# Mutating a minibinder against an Actinomycetota acyltransferase

The target is an Actinomycetota protein of the group "sortase and related acyltransferases".

Target sequence, possibly a single domain: MRIRPATPADAQAIADIYNHAVLNTTATFDTEPVDAKSRRTWLSKRGPEHPVVVAEEGGSVVGWAALSPWSDRCAYRSSVELSVYVAPDHLRRGIGRALAEHLLTLAPSLGVHAVLARICTENATSIALVERLGFELCGVQREVGRKFDRWLDVAVYEMIVS

Starting minibinder sequence: SESIKEEIREFLKKLAEASPEEQEQIMKQMLEELKQRFNLSDKQAKAFEEYMKYYFEWYRHYFDDDDHHHHHHHHH

The predicted pose of the binder on its target:
């Protein structure tokens, strides 16, 4: 397994992995799938301070992760949100941890001070991952999302990395 | 003083204007500055170096590395 920066050639694989989460899980609160063109645009609009990485196994992309702005307001410029997605047939192989660790190692060099994660409270696997990595719970936002015709809670986790 | 976004943009611009020999020195100076500024470990500095080398190659070919290049299409 190899972790490397994403390129536009990865857009279809990123979309496929993300769309599984969109349609079948609460790991994202997006409800509409995306296509490869939208992912190429998404990659092109990011500056170098907001990386996207992929995990490869046997020449196939099996996961991806990103650091995204926490907020547009200037005082938040050193705060980012961590997102991690793994192909459903490659879960529980340490791929998500490897992606997160890679970005956490890179983050201080990009001026990041705080890394946050928003995790639906149903997602015990992602919660266990971020707690193992050293994130701490800030709080739970009750009923802030709605998907699959039910109200969903979001746990906000944070790690100070610098 | 400058935001890290602006510093990385200026760094990429310097790399684009430099010869291959100068690029090595520019990268070395940036790494030394960031190591001191952010108290980076060698592992963290190496991660930045590898990421920037990849980003610079990719950025020059596909995106707006100096506002004049191929991903901006103008028609008369």
């Amino acid at each position: 397994m190899r972790i490397r920066p994403a390129t536009p050639a990865d857009a279809q694989a990123i979309a496929d992995i993300y769309n599984h989460a969109v349609l079948n899980t609460t790991a994202t609160f997006d409800t509409e799938p995306v296509d490869a063109k939208s992912r190429r645009t998404w990659l092109s609009k990011r500056g170098p301070e907001h990386p996207v990485v992929v995990a490869e196994e046997g020449g196939s992309v099996v996961g991806w992760a990103a650091l995204s702005p926490w907020s547009d307001r200037c005082a938040y410029r050193s705060s980012v949100e961590l997102s991690v997605y793994v192909a459903p047939d490659h879960l529980r192989r340490g791929i998500g941890r490897a992606l997160a660790e890679h970005l956490l190692t890179l983050a201080p060099s990009l001026g990041v001070h705080a890394v946050l994660a928003r995790i639906c409270t149903e997602n015990a696997t992602s919660i266990a991952l971020v707690e193992r990595l050293g994130f701490e719970l800030c709080g739970v936002q009750r009923e802030v999302g709605r998907k699959f015709d039910r109200w969903l809670d979001v746990a906000v986790y944070e790690m100070i990395v610098s | 003083s400058e935001s890290i976004k602006e510093e990385i943009r200026e760094f990429l611009k310097k790399l684009a204007e430099a010869s291959p020999e100068e690029q090595e020195q520019i990268m070395k100076q940036m790494l030394e500055e960031l190591k001191q500024r952010f108290n980076l470990s060698d592992k963290q500095a190496k991660a930045f170096e590898e990421y920037m080398k990849y980003y610079f190659e990719w950025y020059r070919h596909y995106f707006d590395d100096d506002d004049h290049h191929h991903h901006h299409h103008h028609h008369h």

Every structure and outcome here is a computed prediction, and none comes from measurement.

## 1. L15→F

The first candidate carries L15→F in binder helix 1, and predicted binding is stronger. Neither leucine nor phenylalanine keeps a steady hold on the target, but nearby binder L12 now rests against target P48. The larger ring may adjust how the helix sits, although the contacts do not establish this. The candidate becomes the parent, the design on which further mutations are made.

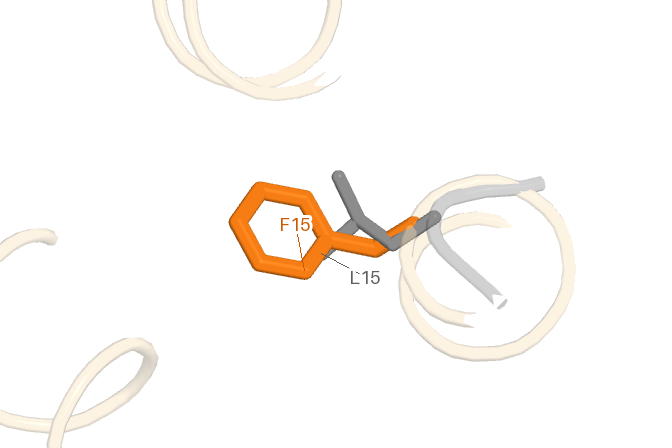
L15→F, with the old side chain gray and the new one orange; target residues, blue in close-ups, are too distant to appear here. Each close-up shows one of several predicted models, with close polar atoms joined by dashes; the description keeps to bonds found in a majority of the models.

## 2. H68→F

With H68→F, in a loop of the binder's histidine-rich tail, computed binding is essentially unchanged. The position makes no lasting contact with the target before or after, so the added hydrophobic surface presumably has nothing to bury itself against. The parent keeps H68.

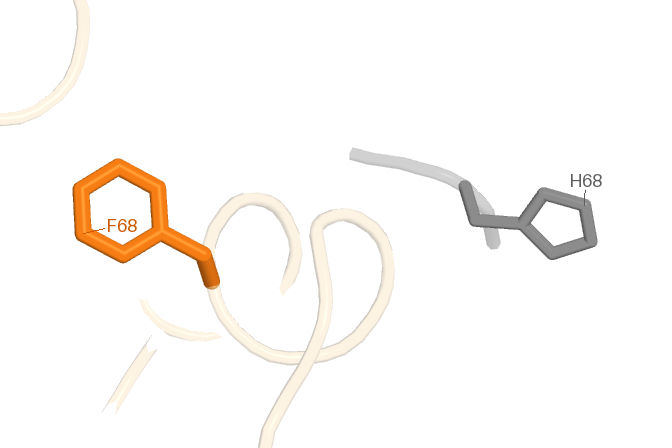
H68→F, with the old binder laid onto the new pose and no target residue near enough to draw.

## 3. F48→L

The mutation F48→L, in binder helix 3, is expected to reduce affinity sharply. The phenylalanine lies against target S109 and L110, whereas leucine reaches only S109. Binder A47 also loses its contact with target L106. Leucine is hydrophobic too, so the ring's size and flat shape are probably what suit this target helix. F48 stays.

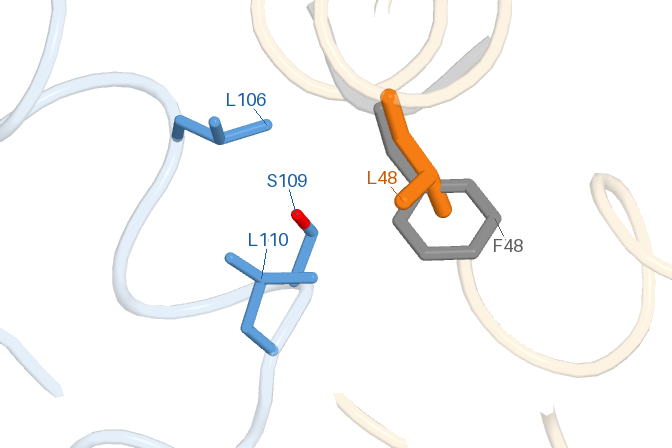
F48→L beside target L106, S109 and L110.

## 4. Y51→V

Y51→V, also in helix 3, is predicted to destabilize the complex severely. In the parent, the tyrosine nestles among target P5, P48, P51, L106 and L110 and forms a hydrogen bond to the backbone of P48. The valine candidate cannot be placed reliably on the target, so its contacts are unknown. A short, branched side chain probably cannot span this patch of prolines and leucines, and the mutation is dropped.

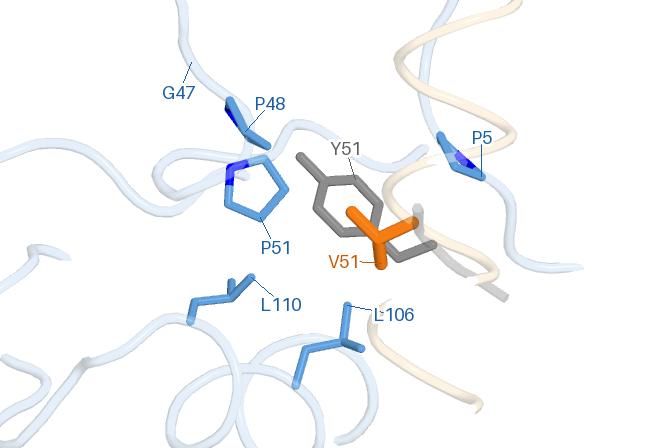
Y51→V with target P5, G47, P48, P51, L106 and L110.

## 5. I8→R

When I8→R is made in binder helix 1, computed binding goes down steeply. The parent's isoleucine touches target P48 and L110. Arginine keeps P48 and forms a salt bridge with target E49, while binder M52 also meets P48.

However, position 8 and binder I4 both let go of target L110, binder K5 leaves target E49, and binder A47 leaves target L106. The new charge pair apparently cannot repay so much lost packing, and I8 is retained.

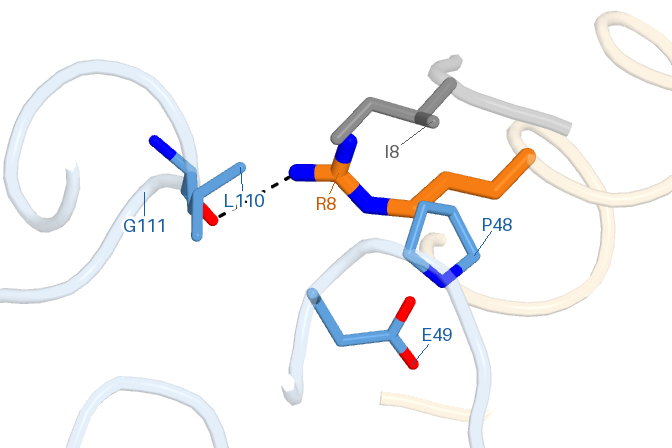
I8→R near target P48, E49, L110 and G111.

## 6. Q44→K

This candidate has Q44→K in helix 3, and its predicted binding is much weaker. The glutamine sits against target T105, but with lysine no dependable arrangement of the complex emerges. A positive charge next to binder K43 may be less welcome than a neutral amide, though there are no new contacts to check that idea against. The parent is unchanged.

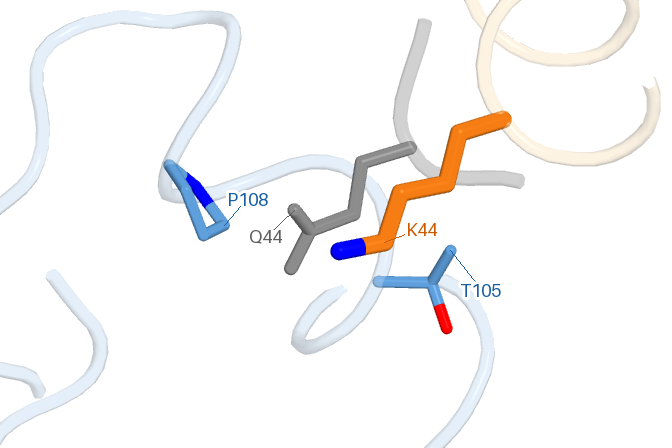
Q44→K alongside target T105 and P108.

## 7. E2→K and F38→M

Together, E2→K in the binder's opening loop and F38→M in helix 2 are expected to reduce affinity. Position 2 has no stable partner on the target with either charge. Binder F38 presses against target S109 and G111, while methionine only grazes these and P108. Trading a rigid ring for a flexible chain is a plausible cause, but the two mutations are not tested separately. Neither is kept.

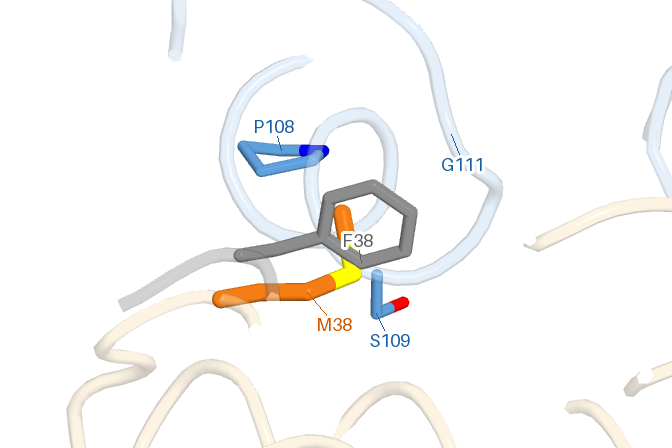
F38→M facing target P108, S109 and G111.

## 8. A47→R and Y59→L

Pairing A47→R with Y59→L, both in helix 3, is predicted to destabilize the complex greatly. In the parent, the small alanine fits against target L106, and the tyrosine has no persistent target contact. The candidate's placement is too uncertain to read contacts from. A long, charged arginine could crowd the place where the binder and target helices meet, though this pair alone cannot assign the blame. Both mutations are discarded.

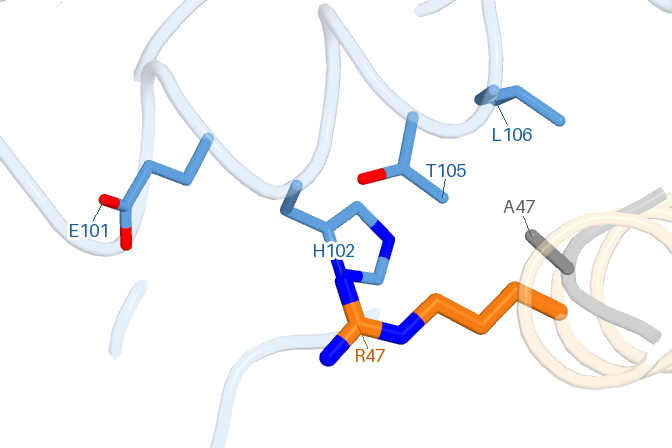
A47→R, with the candidate laid onto the parent's pose, near target E101, H102, T105 and L106.

## 9. E2→P and Y51→F

The combination of E2→P and Y51→F leaves predicted binding about where it was. Binder position 2 still does not engage the target. Phenylalanine at 51 gives up the hydrogen bond to target P48 and the contact with L110, but keeps target P5, P48, P51 and L106 and adds V53. Binder Q44 also reaches target P108, and binder M52 reaches target P48.

Set beside the valine result, this suggests that the ring matters more than its hydroxyl. The parent stays as it is.

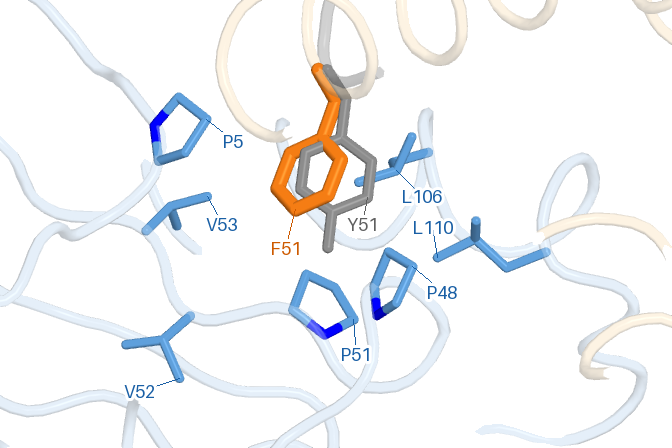
Y51→F among target P5, P48, P51, V52, V53, L106 and L110.

## 10. E2→Q and Y54→E

With E2→Q in the opening loop and Y54→E in helix 3, computed binding goes up. Glutamine at 2, like the glutamate before it, has no settled target contact. The tyrosine at 54 lies across target R4, P5 and T7, whereas glutamate keeps P5 and forms a salt bridge with R2 on the same target strand.

Elsewhere, binder Q44 gains target P108 and binder M52 gains target P48, while binder A47 and Y51 lose target L106 and L110, respectively. The charge pairing is an attractive explanation, but neither mutation is isolated. Both join F15 in the new parent.

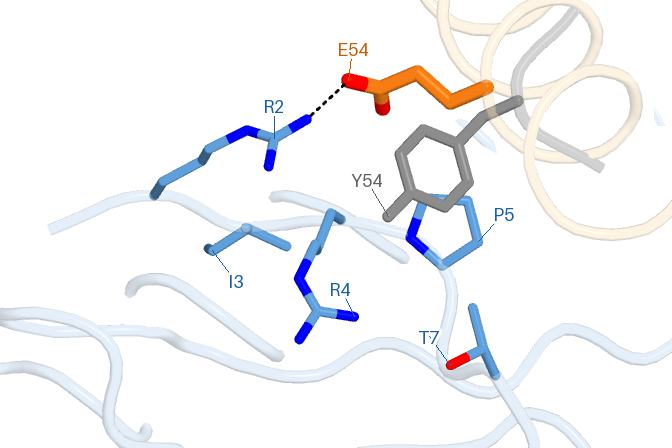
Y54→E beside target R2, I3, R4, P5 and T7.

## 11. Y51→F

Made alone on the new parent, Y51→F has no clear effect on predicted affinity. The hydrogen bond to the target's P48 backbone disappears, yet the ring holds on to target P5, P48, P51 and L106 and again picks up V53. Binder A47 regains target L106, and binder Y55 meets target P5. The hydroxyl appears dispensable, perhaps because extra packing offsets its loss. The parent retains Y51.

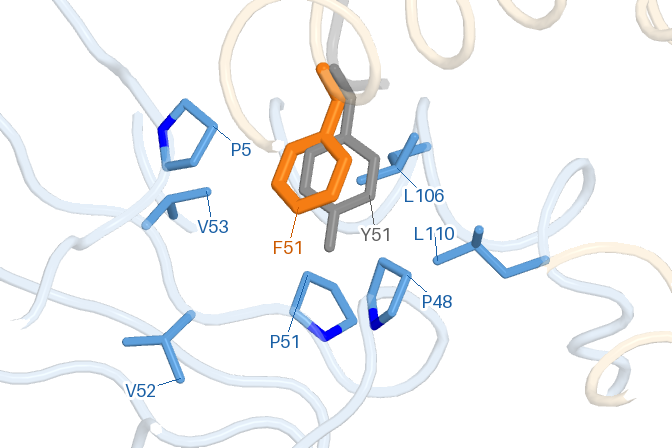
Y51→F surrounded by target P5, P48, P51, V52, V53, L106 and L110.

## 12. A47→V and F48→L

The neighbouring helix 3 mutations A47→V and F48→L make predicted binding far weaker. Valine settles against target T105 and L106, which alanine only brushes in this parent. Leucine at 48 touches target L106 and S109 but again misses L110. Binder W58 gains target P8, and binder Q44 loses target P108.

Since F48→L alone is very costly in candidate 3, it is the likely cause here, and the valine's added contact does not rescue it. Neither mutation is carried forward.

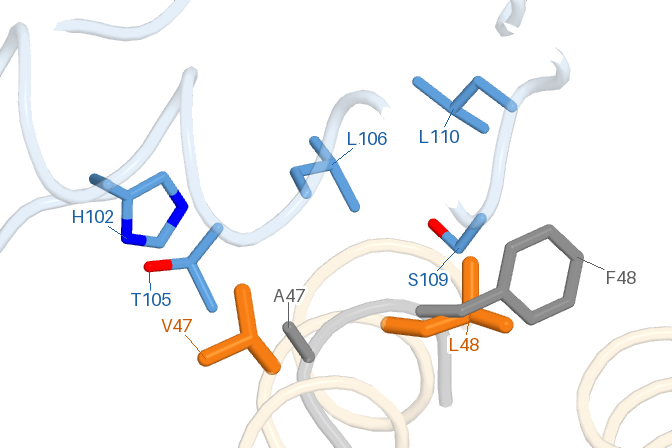
F48→L and A47→V opposite target H102, T105, L106, S109 and L110.

## 13. Y59→F

Computed binding holds steady after Y59→F, farther along helix 3. The tyrosine skims target A6, T7 and L43, while phenylalanine makes fuller contact with target A6, T7 and P8. Closer packing on this stretch seems to add little, a reminder that a new contact need not bring a predicted gain. Y59 remains in the parent.

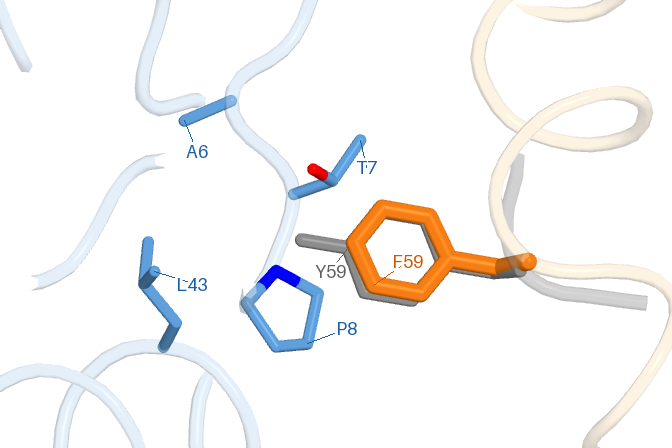
Y59→F near target A6, T7, P8 and L43.

## 14. F38→K and D64→G

A candidate with F38→K in helix 2 and D64→G in helix 3 is expected to reduce affinity by a wide margin. Lysine abandons the ring's contacts with target S109 and G111 and scarcely reaches P108. Position 64 has no regular target contact in either form.

Binder I8 gains target L110, binder F63 meets target S44, and binder R9 forms a salt bridge with target E49, but these do not compensate. Losing the ring would fit candidate 7, although glycine could also loosen its helix. The pair is set aside.

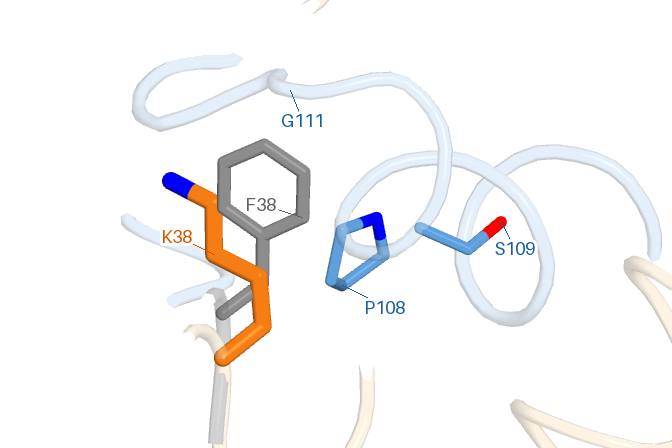
F38→K next to target P108, S109 and G111.

## 15. Y62→F

Y62→F is predicted to leave the stability of the complex much the same. The binder's tyrosine leans on target P8, and phenylalanine keeps no consistent contact with the target. That interaction therefore seems to contribute little, in line with candidate 13, where reaching P8 brings no clear benefit. The parent keeps Y62.

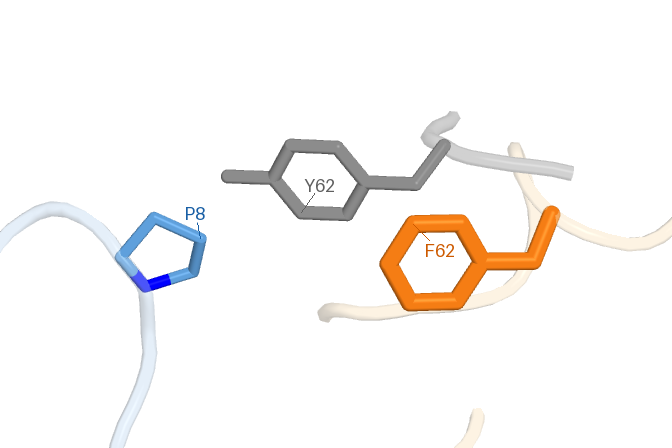
Y62→F with target P8.

## 16. I4→V and A47→V

Combining I4→V in helix 1 with A47→V in helix 3 sends computed binding down. Valine at 4 keeps the isoleucine's contact with target L110 and adds G111, and valine at 47 sits more firmly than alanine on target T105 and L106. Binder F48 gains target L106, while binder Q44 loses target P108.

These mostly added contacts do not readily explain the decline. Both candidates containing A47→V lose that Q44 contact, hinting at a shifted helix, but I4→V may also contribute. Neither is adopted.

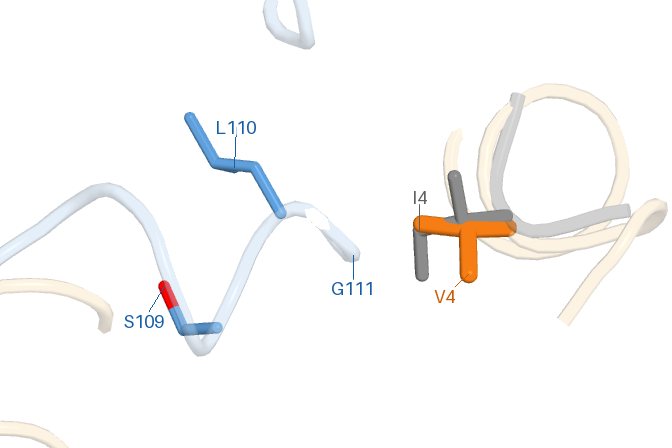
I4→V beside target S109, L110 and G111.

## 17. Y59→L

On its own, Y59→L in helix 3 makes no appreciable difference to predicted binding. The tyrosine's faint contacts with target A6, T7 and L43 fall away, and binder R9 forms a salt bridge with target E49. This tolerance points to A47→R as the likelier problem in candidate 8, though that candidate has an earlier parent. The mutation is not kept.

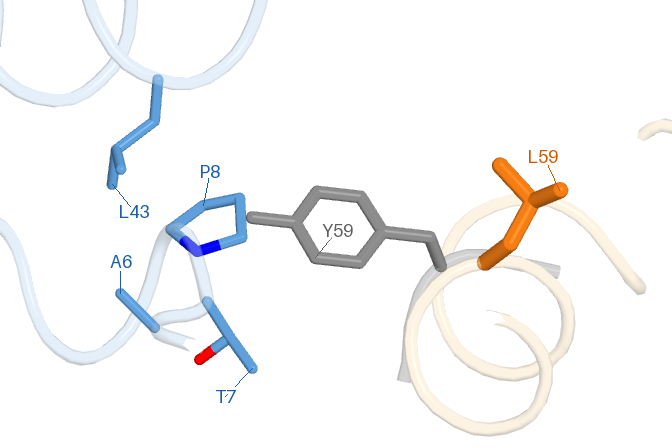
Y59→L with target A6, T7, P8 and L43.

## The resulting design

The best design overall is candidate 10, which carries E2→Q, L15→F and Y54→E and is predicted to bind more strongly than the starting minibinder. Its interface is modelled with confidence.

Final sequence: SQSIKEEIREFLKKFAEASPEEQEQIMKQMLEELKQRFNLSDKQAKAFEEYMKEYFEWYRHYFDDDDHHHHHHHHH

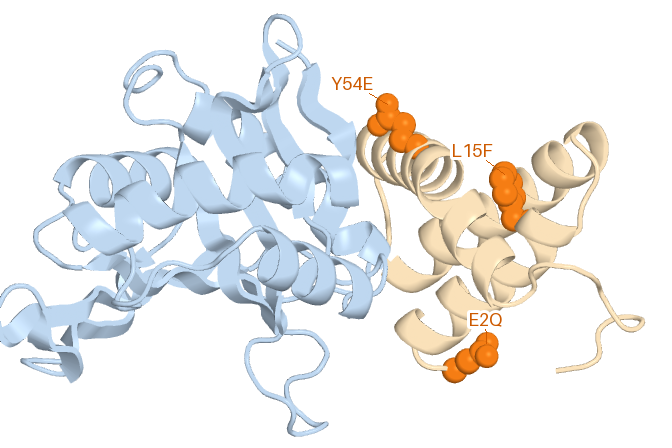
The whole final complex, with the target pale blue, the binder pale orange and the side chains that differ from the start as orange spheres.

## What this target wants from a binder

The predictions favor aromatic rings at binder positions 48 and 51. F48 covers target S109 and L110, while tyrosine or phenylalanine at 51 fills the patch formed by target P5, P48, P51 and L106. The smaller aliphatic replacements tried at these positions greatly weaken predicted binding. A ring also appears preferable at binder 38, against target S109 and G111, although that evidence comes from paired mutations.

Around this core, the models favor hydrophobic I8 on the binder against target P48, and neutral Q44 against target T105 and P108. Keeping binder I4 and the small A47 is also the safer choice, with less direct support. Binder E54, paired with target R2, belongs to the best design, though its predicted benefit is seen only alongside binder Q2. Binder F15 seems to help indirectly. The substitutions tried alone at binder 59, 62 and 68 matter little.

The predictions argue against shrinking the central rings and against placing long, positive side chains at binder 8 or 44, and probably at 38 or 47. A salt bridge appears in the favored design with the aromatic core still in place, but it does not rescue candidates that give up important packing.